Antibody Fv variants against PTS lactose/cellobiose transporter subunit IIA

The target was PTS lactose/cellobiose transporter subunit IIA.

Target sequence: MNSPEYLEAIMGLIMYGGEAKGFASQAIRAAKEGRIDEAEQLLQDATASLNIAHKSQTQLLAKEASGESVELSLLMVHGQDHLMNALTFIDLAKEFVDLYKQIG

Starting Fv: VH: QVQLVQSGAEVKKPGSSVKVSCKASGGSLRHYAIHWVRQAPGQGLEWMGEIIPRYGLTDYNQRFKGRVTITADESTSTAYMELSSLRSEDTAVYYCAREPEITLAHYLDIWGQGTLVTVSS VL: DIVMTQTPLSLSVTPGQPASISCRSSQSLLDLGGYTHLHWYLQKPGQSPQLLIYEVSKRASGVPDRFSGSGSGTDFTLKISRVEAEDVGVYYCMQGLSGPWTFGQGTKLEIK

Folding the sequences together gives this model.
Amino acid sequence: MNSPEYLEAIMGLIMYGGEAKGFASQAIRAAKEGRIDEAEQLLQDATASLNIAHKSQTQLLAKEASGESVELSLLMVHGQDHLMNALTFIDLAKEFVDLYKQIG
Amino acid sequence: QVQLVQSGAEVKKPGSSVKVSCKASGGSLRHYAIHWVRQAPGQGLEWMGEIIPRYGLTDYNQRFKGRVTITADESTSTAYMELSSLRSEDTAVYYCAREPEITLAHYLDIWGQGTLVTVSS
Amino acid sequence: DIVMTQTPLSLSVTPGQPASISCRSSQSLLDLGGYTHLHWYLQKPGQSPQLLIYEVSKRASGVPDRFSGSGSGTDFTLKISRVEAEDVGVYYCMQGLSGPWTFGQGTKLEIK
Repeated sequence: MNSPEYLEAIMGLIMYGGEAKGFASQAIRAAKEGRIDEAEQLLQDATASLNIAHKSQTQLLAKEASGESVELSLLMVHGQDHLMNALTFIDLAKEFVDLYKQIG
Repeated sequence: QVQLVQSGAEVKKPGSSVKVSCKASGGSLRHYAIHWVRQAPGQGLEWMGEIIPRYGLTDYNQRFKGRVTITADESTSTAYMELSSLRSEDTAVYYCAREPEITLAHYLDIWGQGTLVTVSS
Repeated sequence: DIVMTQTPLSLSVTPGQPASISCRSSQSLLDLGGYTHLHWYLQKPGQSPQLLIYEVSKRASGVPDRFSGSGSGTDFTLKISRVEAEDVGVYYCMQGLSGPWTFGQGTKLEIK
């Protein structure tokens, strides 16, 4: 079923997951250019975006576990990919910022 | 360190509204979700809803059927909860609480002191 | 809604003795990323709730190591190895997996 709430949740995964990755990428660039405080702020922004995307996932998971029908689609898989990719990317971005802070 | 300071106790008549404030001191609301939880006298804890102030995103417990509105003002680091169409059953202590952004496990680490709202004729 | 069930609802313990509180959820609290959304709070008399244990077993800052949490899936346990007078209050488990967030009924701990 492609209810408005279901589609909104999927788009949230894509949008906030993408935003999280974008902030993390900006954080790496800022750190590379020596702006460590800006980089750390951007990592916080990235983590906040990721948290929002993650809440969409946990809501869908709980809905399915309660016996409600949750339709699997390529768009849902795409949203899930965005979330997992953003999570990994943020973890690596934190390491890059720490590295630039140490060598700068 | 972050502290959540709530507005003072209120006495209200049935049918009216109450707006409770929750000010974050020692930090910004930019990176936190703020939740509201109430506790009727002698009862357990009941989640009312949350706001993510940076995006203005809210989620509400359907038990309140649109009677609750949660807002935030980042410039003053203050979140608000307004409960309308008050009934005697709404007499409770209302808490605000913070969900930290740094973990994906969704828990409440800092709680306000609570605001007693008494609804009586 | 995810129902959280605590047992016992009341517990009277001699100082220095252990205590154990059980919490069961109506569905698994484990998400697809490996996070388990089960947390414990203590509300001391006349106070706001305070975080005690998060993510099943992680102690919040300032919480003594006599408090420990365990469990998985739907069954969780809070243990106090040696109860002290300051541990008096009501203990709540809570799930943060899905809105509405829900609490157990509470377990009142008293000193004999």

All structures and binding effects described here were predicted by computation, not measured in a laboratory.

In the first round, L:p.Leu32Ile presumably made the Fv a poorer binder than the start, which remained the working design. (H: and L: mark the binder's heavy and light chains, and numbering is sequential along each chain.) L:Leu32 had rested against target Gln57 and Leu61. The variant could not be placed reliably, so its contacts offered no explanation, although branching closer to the backbone may have suited this spot poorly.

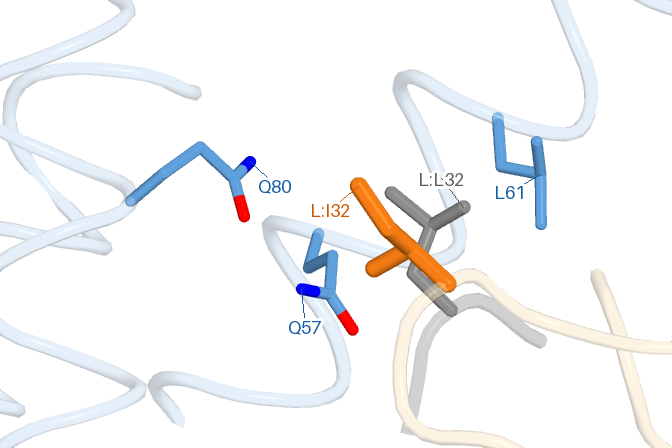
L:p.Leu32Ile with target Gln57, Leu61 and Gln80, showing the old side chain in gray, the new one in orange and the target residues in blue. These views use one predicted model apiece and draw its polar contacts as dashes; the description keeps to bonds found in a majority of the models.

Round two combined L:p.Asp31Lys + L:p.Ser98Lys, which underperformed the working design in the predictions and was dropped. L:Asp31 had hydrogen-bonded to target His54 and touched Thr58, while L:Ser98 had hydrogen-bonded to target Gln59. The variant's binding geometry was uncertain. Long, positive side chains may have been poor replacements for short polar ones, but neither substitution could be blamed individually.

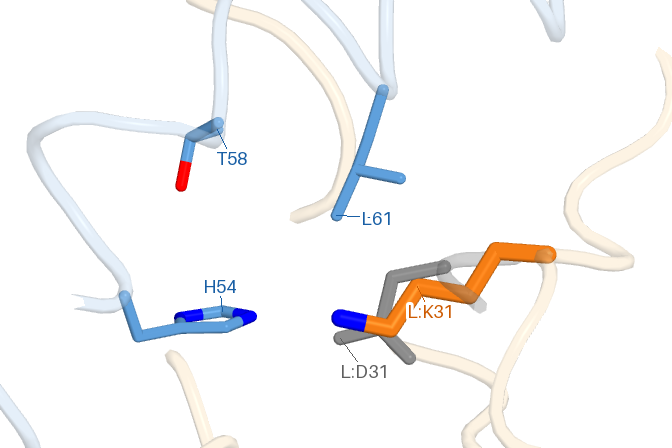
L:p.Asp31Lys with target His54, Thr58 and Leu61.

The round-three variant, H:p.His31Arg + L:p.Gly33Leu, was expected to bind far more tightly and became the working design. H:Arg31 kept the histidine's hydrogen bonds to target Gln41 and Gln44, and its positive charge turned the contact with target Asp45 into a salt bridge. Where L:Gly33 had made no lasting contact, leucine lay against target His54, Met84 and Leu87. Charge pairing and burial of a hydrophobic patch could both have helped, and this round did not separate them.

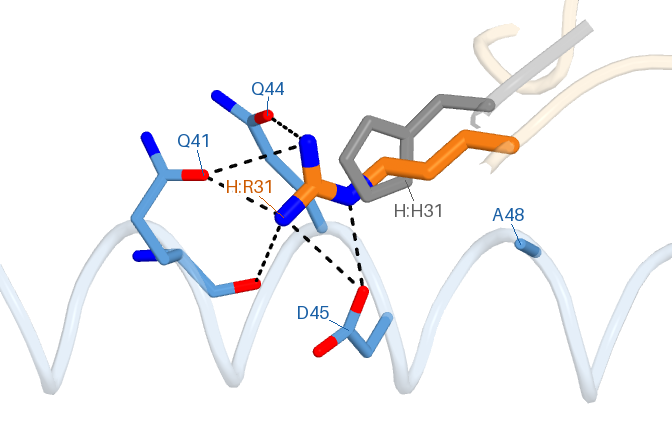
H:p.His31Arg with target Gln41, Gln44, Asp45 and Ala48.

With H:p.Tyr55Val in round four, predicted affinity rose above that of the working design, and the substitution was kept. The tyrosine had touched target Tyr16, Glu19 and Ile52 and hydrogen-bonded to Glu19 and Ser49. Valine retained only the contact with target Tyr16. However, H:Arg54 took over the bond to target Ser49, and H:Glu101 gained packing and a hydrogen bond with target Asn51. The smaller residue may have let other side chains settle more favorably, outweighing its own lost contacts.

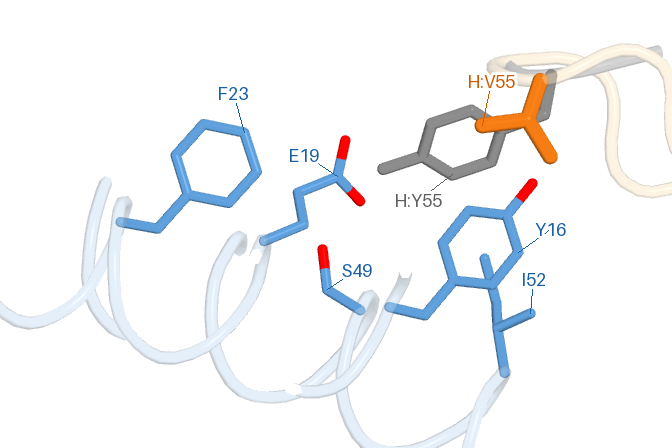
H:p.Tyr55Val with target Tyr16, Glu19, Phe23, Ser49 and Ile52.

Round five introduced H:p.Ala33Gly + H:p.Glu99Asp, and computed binding went down, so the pair was discarded. H:Ala33 had only grazed target Lys55, and glycine made no stable contact. H:Glu99 had formed a salt bridge with that lysine, which aspartate, equally charged but a methylene shorter, scarcely reached. Hydrogen bonds from H:His106 to target His54 and from the L:Gly99 backbone to target Gln59 also disappeared. Insufficient reach was a plausible cause, though neither substitution was tested alone.

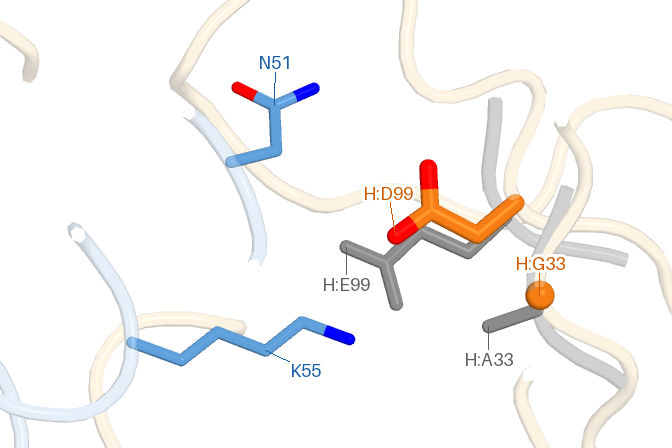
H:p.Ala33Gly + H:p.Glu99Asp with target Asn51 and Lys55.

In round six, L:p.Leu33Ser was modelled as a far weaker binder and was not retained. Serine hydrogen-bonded to target Gln57 but gave up the leucine's packing against target His54, Met84 and Leu87. A small polar group apparently could not compensate for uncovering this largely hydrophobic patch. Because it came alone, this substitution also suggested that L:Leu33 had contributed to the gain in round three.

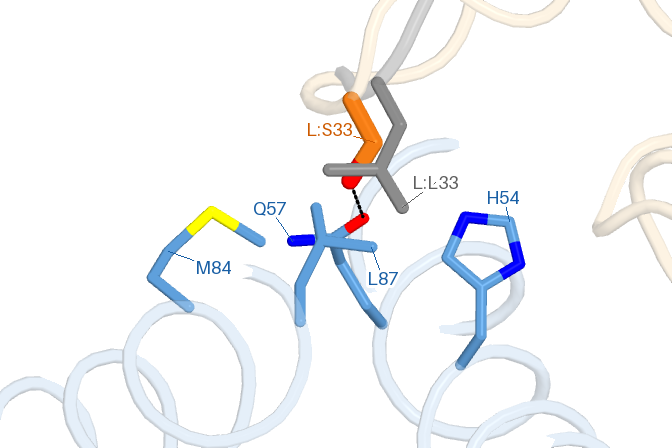
L:p.Leu33Ser with target His54, Gln57, Met84 and Leu87.

In round seven, L:p.Gly99Tyr presumably left binding on par with the working design, which kept its glycine. The backbone hydrogen bond to target Gln59 persisted, and the ring added packing against the same residue. Elsewhere, H:His106 replaced H:Glu101 as a hydrogen-bond partner of target Asn51, and H:Glu101 lost a salt bridge to target Lys55. There seemed to be room for a ring, with gains and losses roughly cancelling.

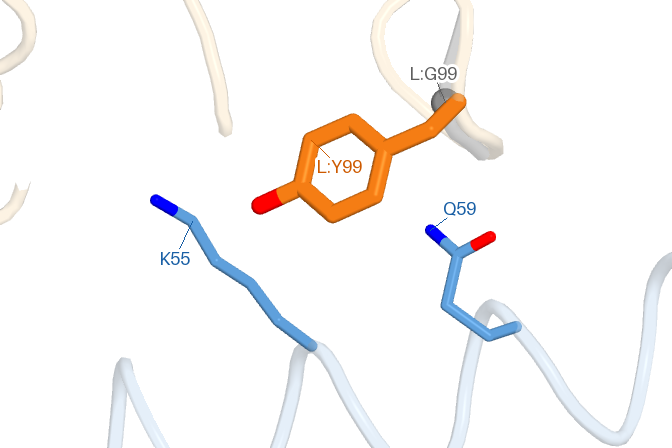
L:p.Gly99Tyr with target Lys55 and Gln59.

Round eight combined H:p.Glu101Leu + L:p.Ser98Ala, which outperformed the working design in the predictions and replaced it. H:Leu101 gave up the salt bridge to target Lys55 but still touched Ala48 and now bonded to Asn51 through its backbone. L:Ala98 exchanged a hydrogen bond for simple packing against target Gln59. H:Ile102 gained contact with target Gln44, and H:His106 with target Asn51 and Thr58, while L:Leu33 lost touch with target Leu87. Since H:Glu50 and H:Glu99 already paired with the lysine, another carboxylate may not have repaid the cost of shedding its water. The share of each substitution remained unknown.

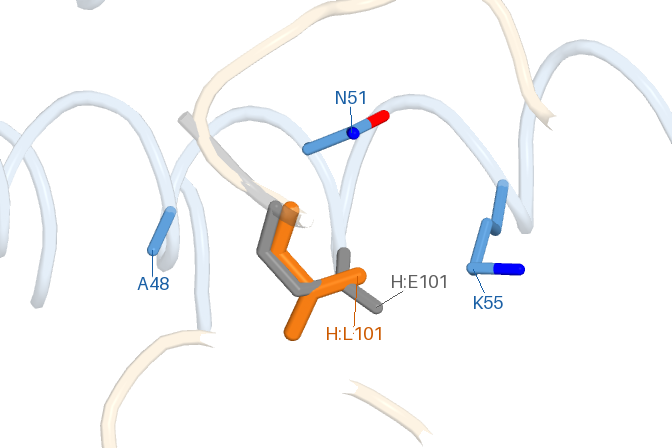
H:p.Glu101Leu with target Ala48, Asn51 and Lys55.

The round-nine variant, L:p.Asp31Asn, was expected to bind more weakly and was set aside. Like aspartate, asparagine hydrogen-bonded to target His54 and touched Thr58, so its own contacts did not explain the decline. The H:Leu104 backbone did lose its hydrogen bond to target His54. Possibly a carboxylate held that histidine in position better than a neutral amide.

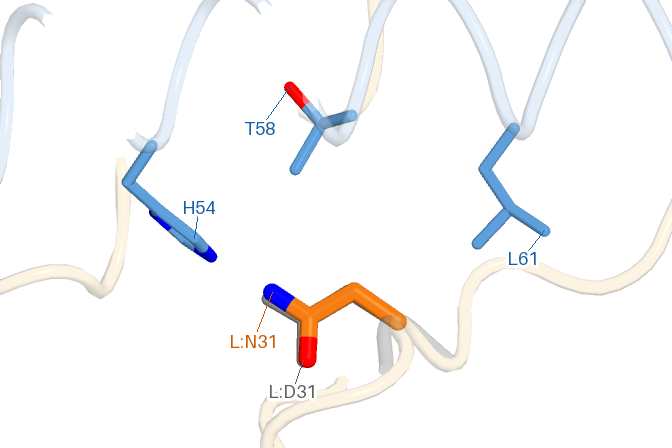
L:p.Asp31Asn with target His54, Thr58 and Leu61.

With L:p.Leu33Tyr in round ten, predicted affinity sank below that of the working design, and leucine stayed. Tyrosine kept the contacts with target His54 and Met84 and extended to Gln57, Leu83 and Leu87. Meanwhile, H:Leu104 lost its backbone bond to target His54, and L:Gln27 its packing against target Ala65. Taken with glycine and serine, this suggested that the patch suited a medium-sized hydrophobic group, and that a bulky ring disturbed the surrounding fit.

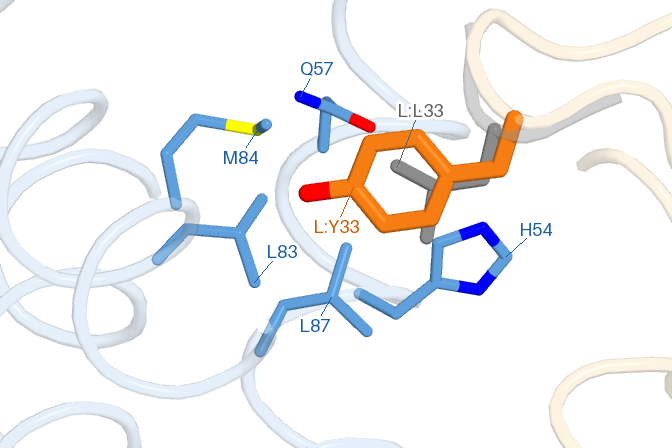
L:p.Leu33Tyr with target His54, Gln57, Leu83, Met84 and Leu87.

Round eleven introduced H:p.Ile52Pro, and computed binding stayed about level, leaving the working design unchanged. Proline preserved the nonpolar contact with the target's own Ile52, which may have been all this position required. H:His106 gained packing against target His54 and lost it against Thr58. The backbone bonds from H:Leu101 to target Asn51 and from H:Leu104 to target His54 vanished, so losing the latter did not always signal a poorer outcome.

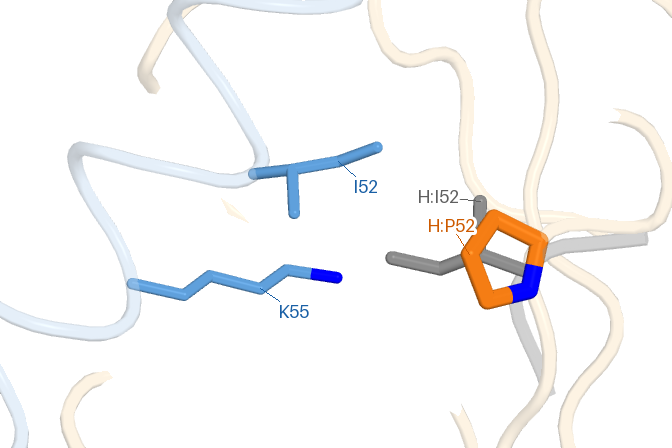
H:p.Ile52Pro with target Ile52 and Lys55.

In round twelve, H:p.Ile52Tyr was modelled as a roughly equal binder and was not adopted. Tyrosine still lay against target Ile52 and added packing and a hydrogen bond with target Lys55. Against this, H:Leu101 lost its backbone bond to target Asn51, and H:His106 its contact with target Thr58. The position appeared to tolerate quite different shapes that all offered some nonpolar surface.

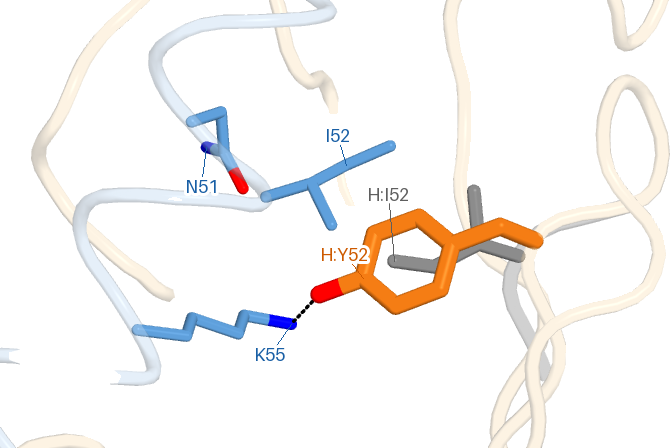
H:p.Ile52Tyr with target Asn51, Ile52 and Lys55.

In round thirteen, H:p.Thr103Gln presumably made the Fv neither a better nor a worse binder, and threonine was retained. Both residues hydrogen-bonded to target Asn51 through the backbone, and no other contact changed. The side chain probably mattered little because the main chain supplied the interaction.

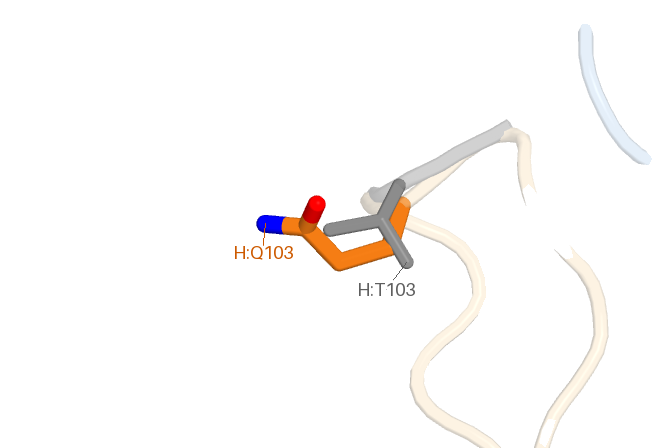
H:p.Thr103Gln, with no target residue near enough to be drawn.

Round fourteen combined H:p.Asp59Thr + L:p.Asp31Phe, which fell short of the working design in the predictions and was dropped. Neither H:Asp59 nor its replacement made a persistent contact. L:Phe31 spread over target His54, Gln57, Thr58 and Leu61 but lacked the aspartate's hydrogen bond to His54. H:Leu104 also lost its backbone bond to that histidine, and L:Leu32 and H:His106 lost packing against target Gln57 and Thr58, respectively. The result fitted a preference for L:Asp31, although an indirect effect of the heavy-chain substitution could not be excluded.

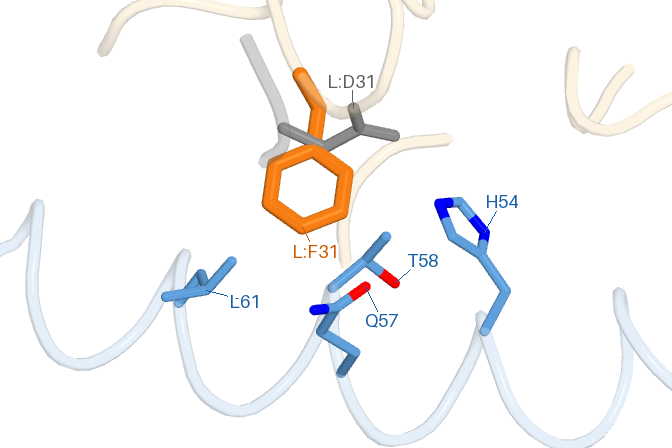
L:p.Asp31Phe with target His54, Gln57, Thr58 and Leu61.

The round-fifteen variant, H:p.Arg54Val, was expected to bind more weakly, and arginine was kept. H:Arg54, paired with target Asp45 in the starting Fv, by now formed a salt bridge with target Glu19 and a hydrogen bond with Ser49. Short, uncharged valine made no lasting contact, which probably accounted for the decline. The H:Leu104 backbone bond to target His54 was lost as well.

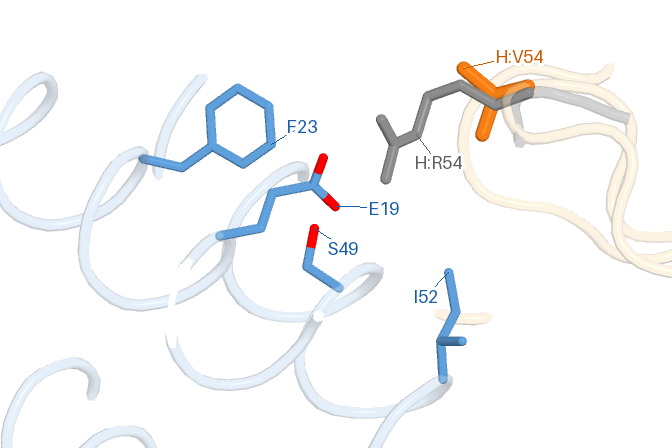
H:p.Arg54Val with target Glu19, Phe23, Ser49 and Ile52.

The best design overall was the working design from round eight, carrying H:p.His31Arg + H:p.Tyr55Val + H:p.Glu101Leu + L:p.Gly33Leu + L:p.Ser98Ala. It was predicted to bind far better than the start, and its interface was modelled with confidence.

Final Fv: VH: QVQLVQSGAEVKKPGSSVKVSCKASGGSLRRYAIHWVRQAPGQGLEWMGEIIPRVGLTDYNQRFKGRVTITADESTSTAYMELSSLRSEDTAVYYCAREPLITLAHYLDIWGQGTLVTVSS VL: DIVMTQTPLSLSVTPGQPASISCRSSQSLLDLLGYTHLHWYLQKPGQSPQLLIYEVSKRASGVPDRFSGSGSGTDFTLKISRVEAEDVGVYYCMQGLAGPWTFGQGTKLEIK

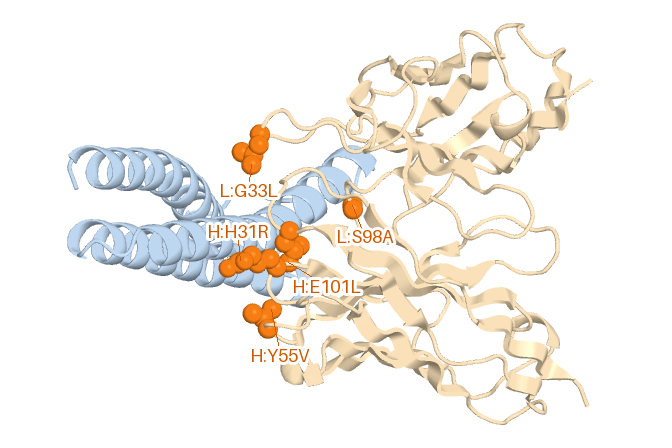
The final complex, with the target in pale blue, the binder in pale orange and the side chains that differ from the start as orange spheres.

On this helical surface, the predictions favored charged side chains long enough to reach their partners: H:Arg30 and H:Arg31 at target Asp45, H:Arg54 at target Glu19, and H:Glu50 and H:Glu99 at target Lys55. Around target His54, they favored the small acid L:Asp31 and, most clearly, the medium-sized hydrophobic L:Leu33, which also met target Met84. L:Leu32 covered target Gln57 and Leu61, and H:Leu104 covered target Leu50, Asn51 and His54, though H:Leu104, H:Arg30 and H:Glu50 were never varied. Modest nonpolar residues were preferred at H:Val55 and, as a pair, at H:Leu101 and L:Ala98, while H:Ile52, H:Thr103 and L:Gly99 tolerated the replacements tried. The predictions argued against replacing L:Asp31 or H:Arg54, exchanging L:Leu32 for isoleucine, making L:Leu33 small, polar or aromatic, and probably shortening H:Glu99. Aromatic rings introduced at the interface widened contact without improving predicted binding.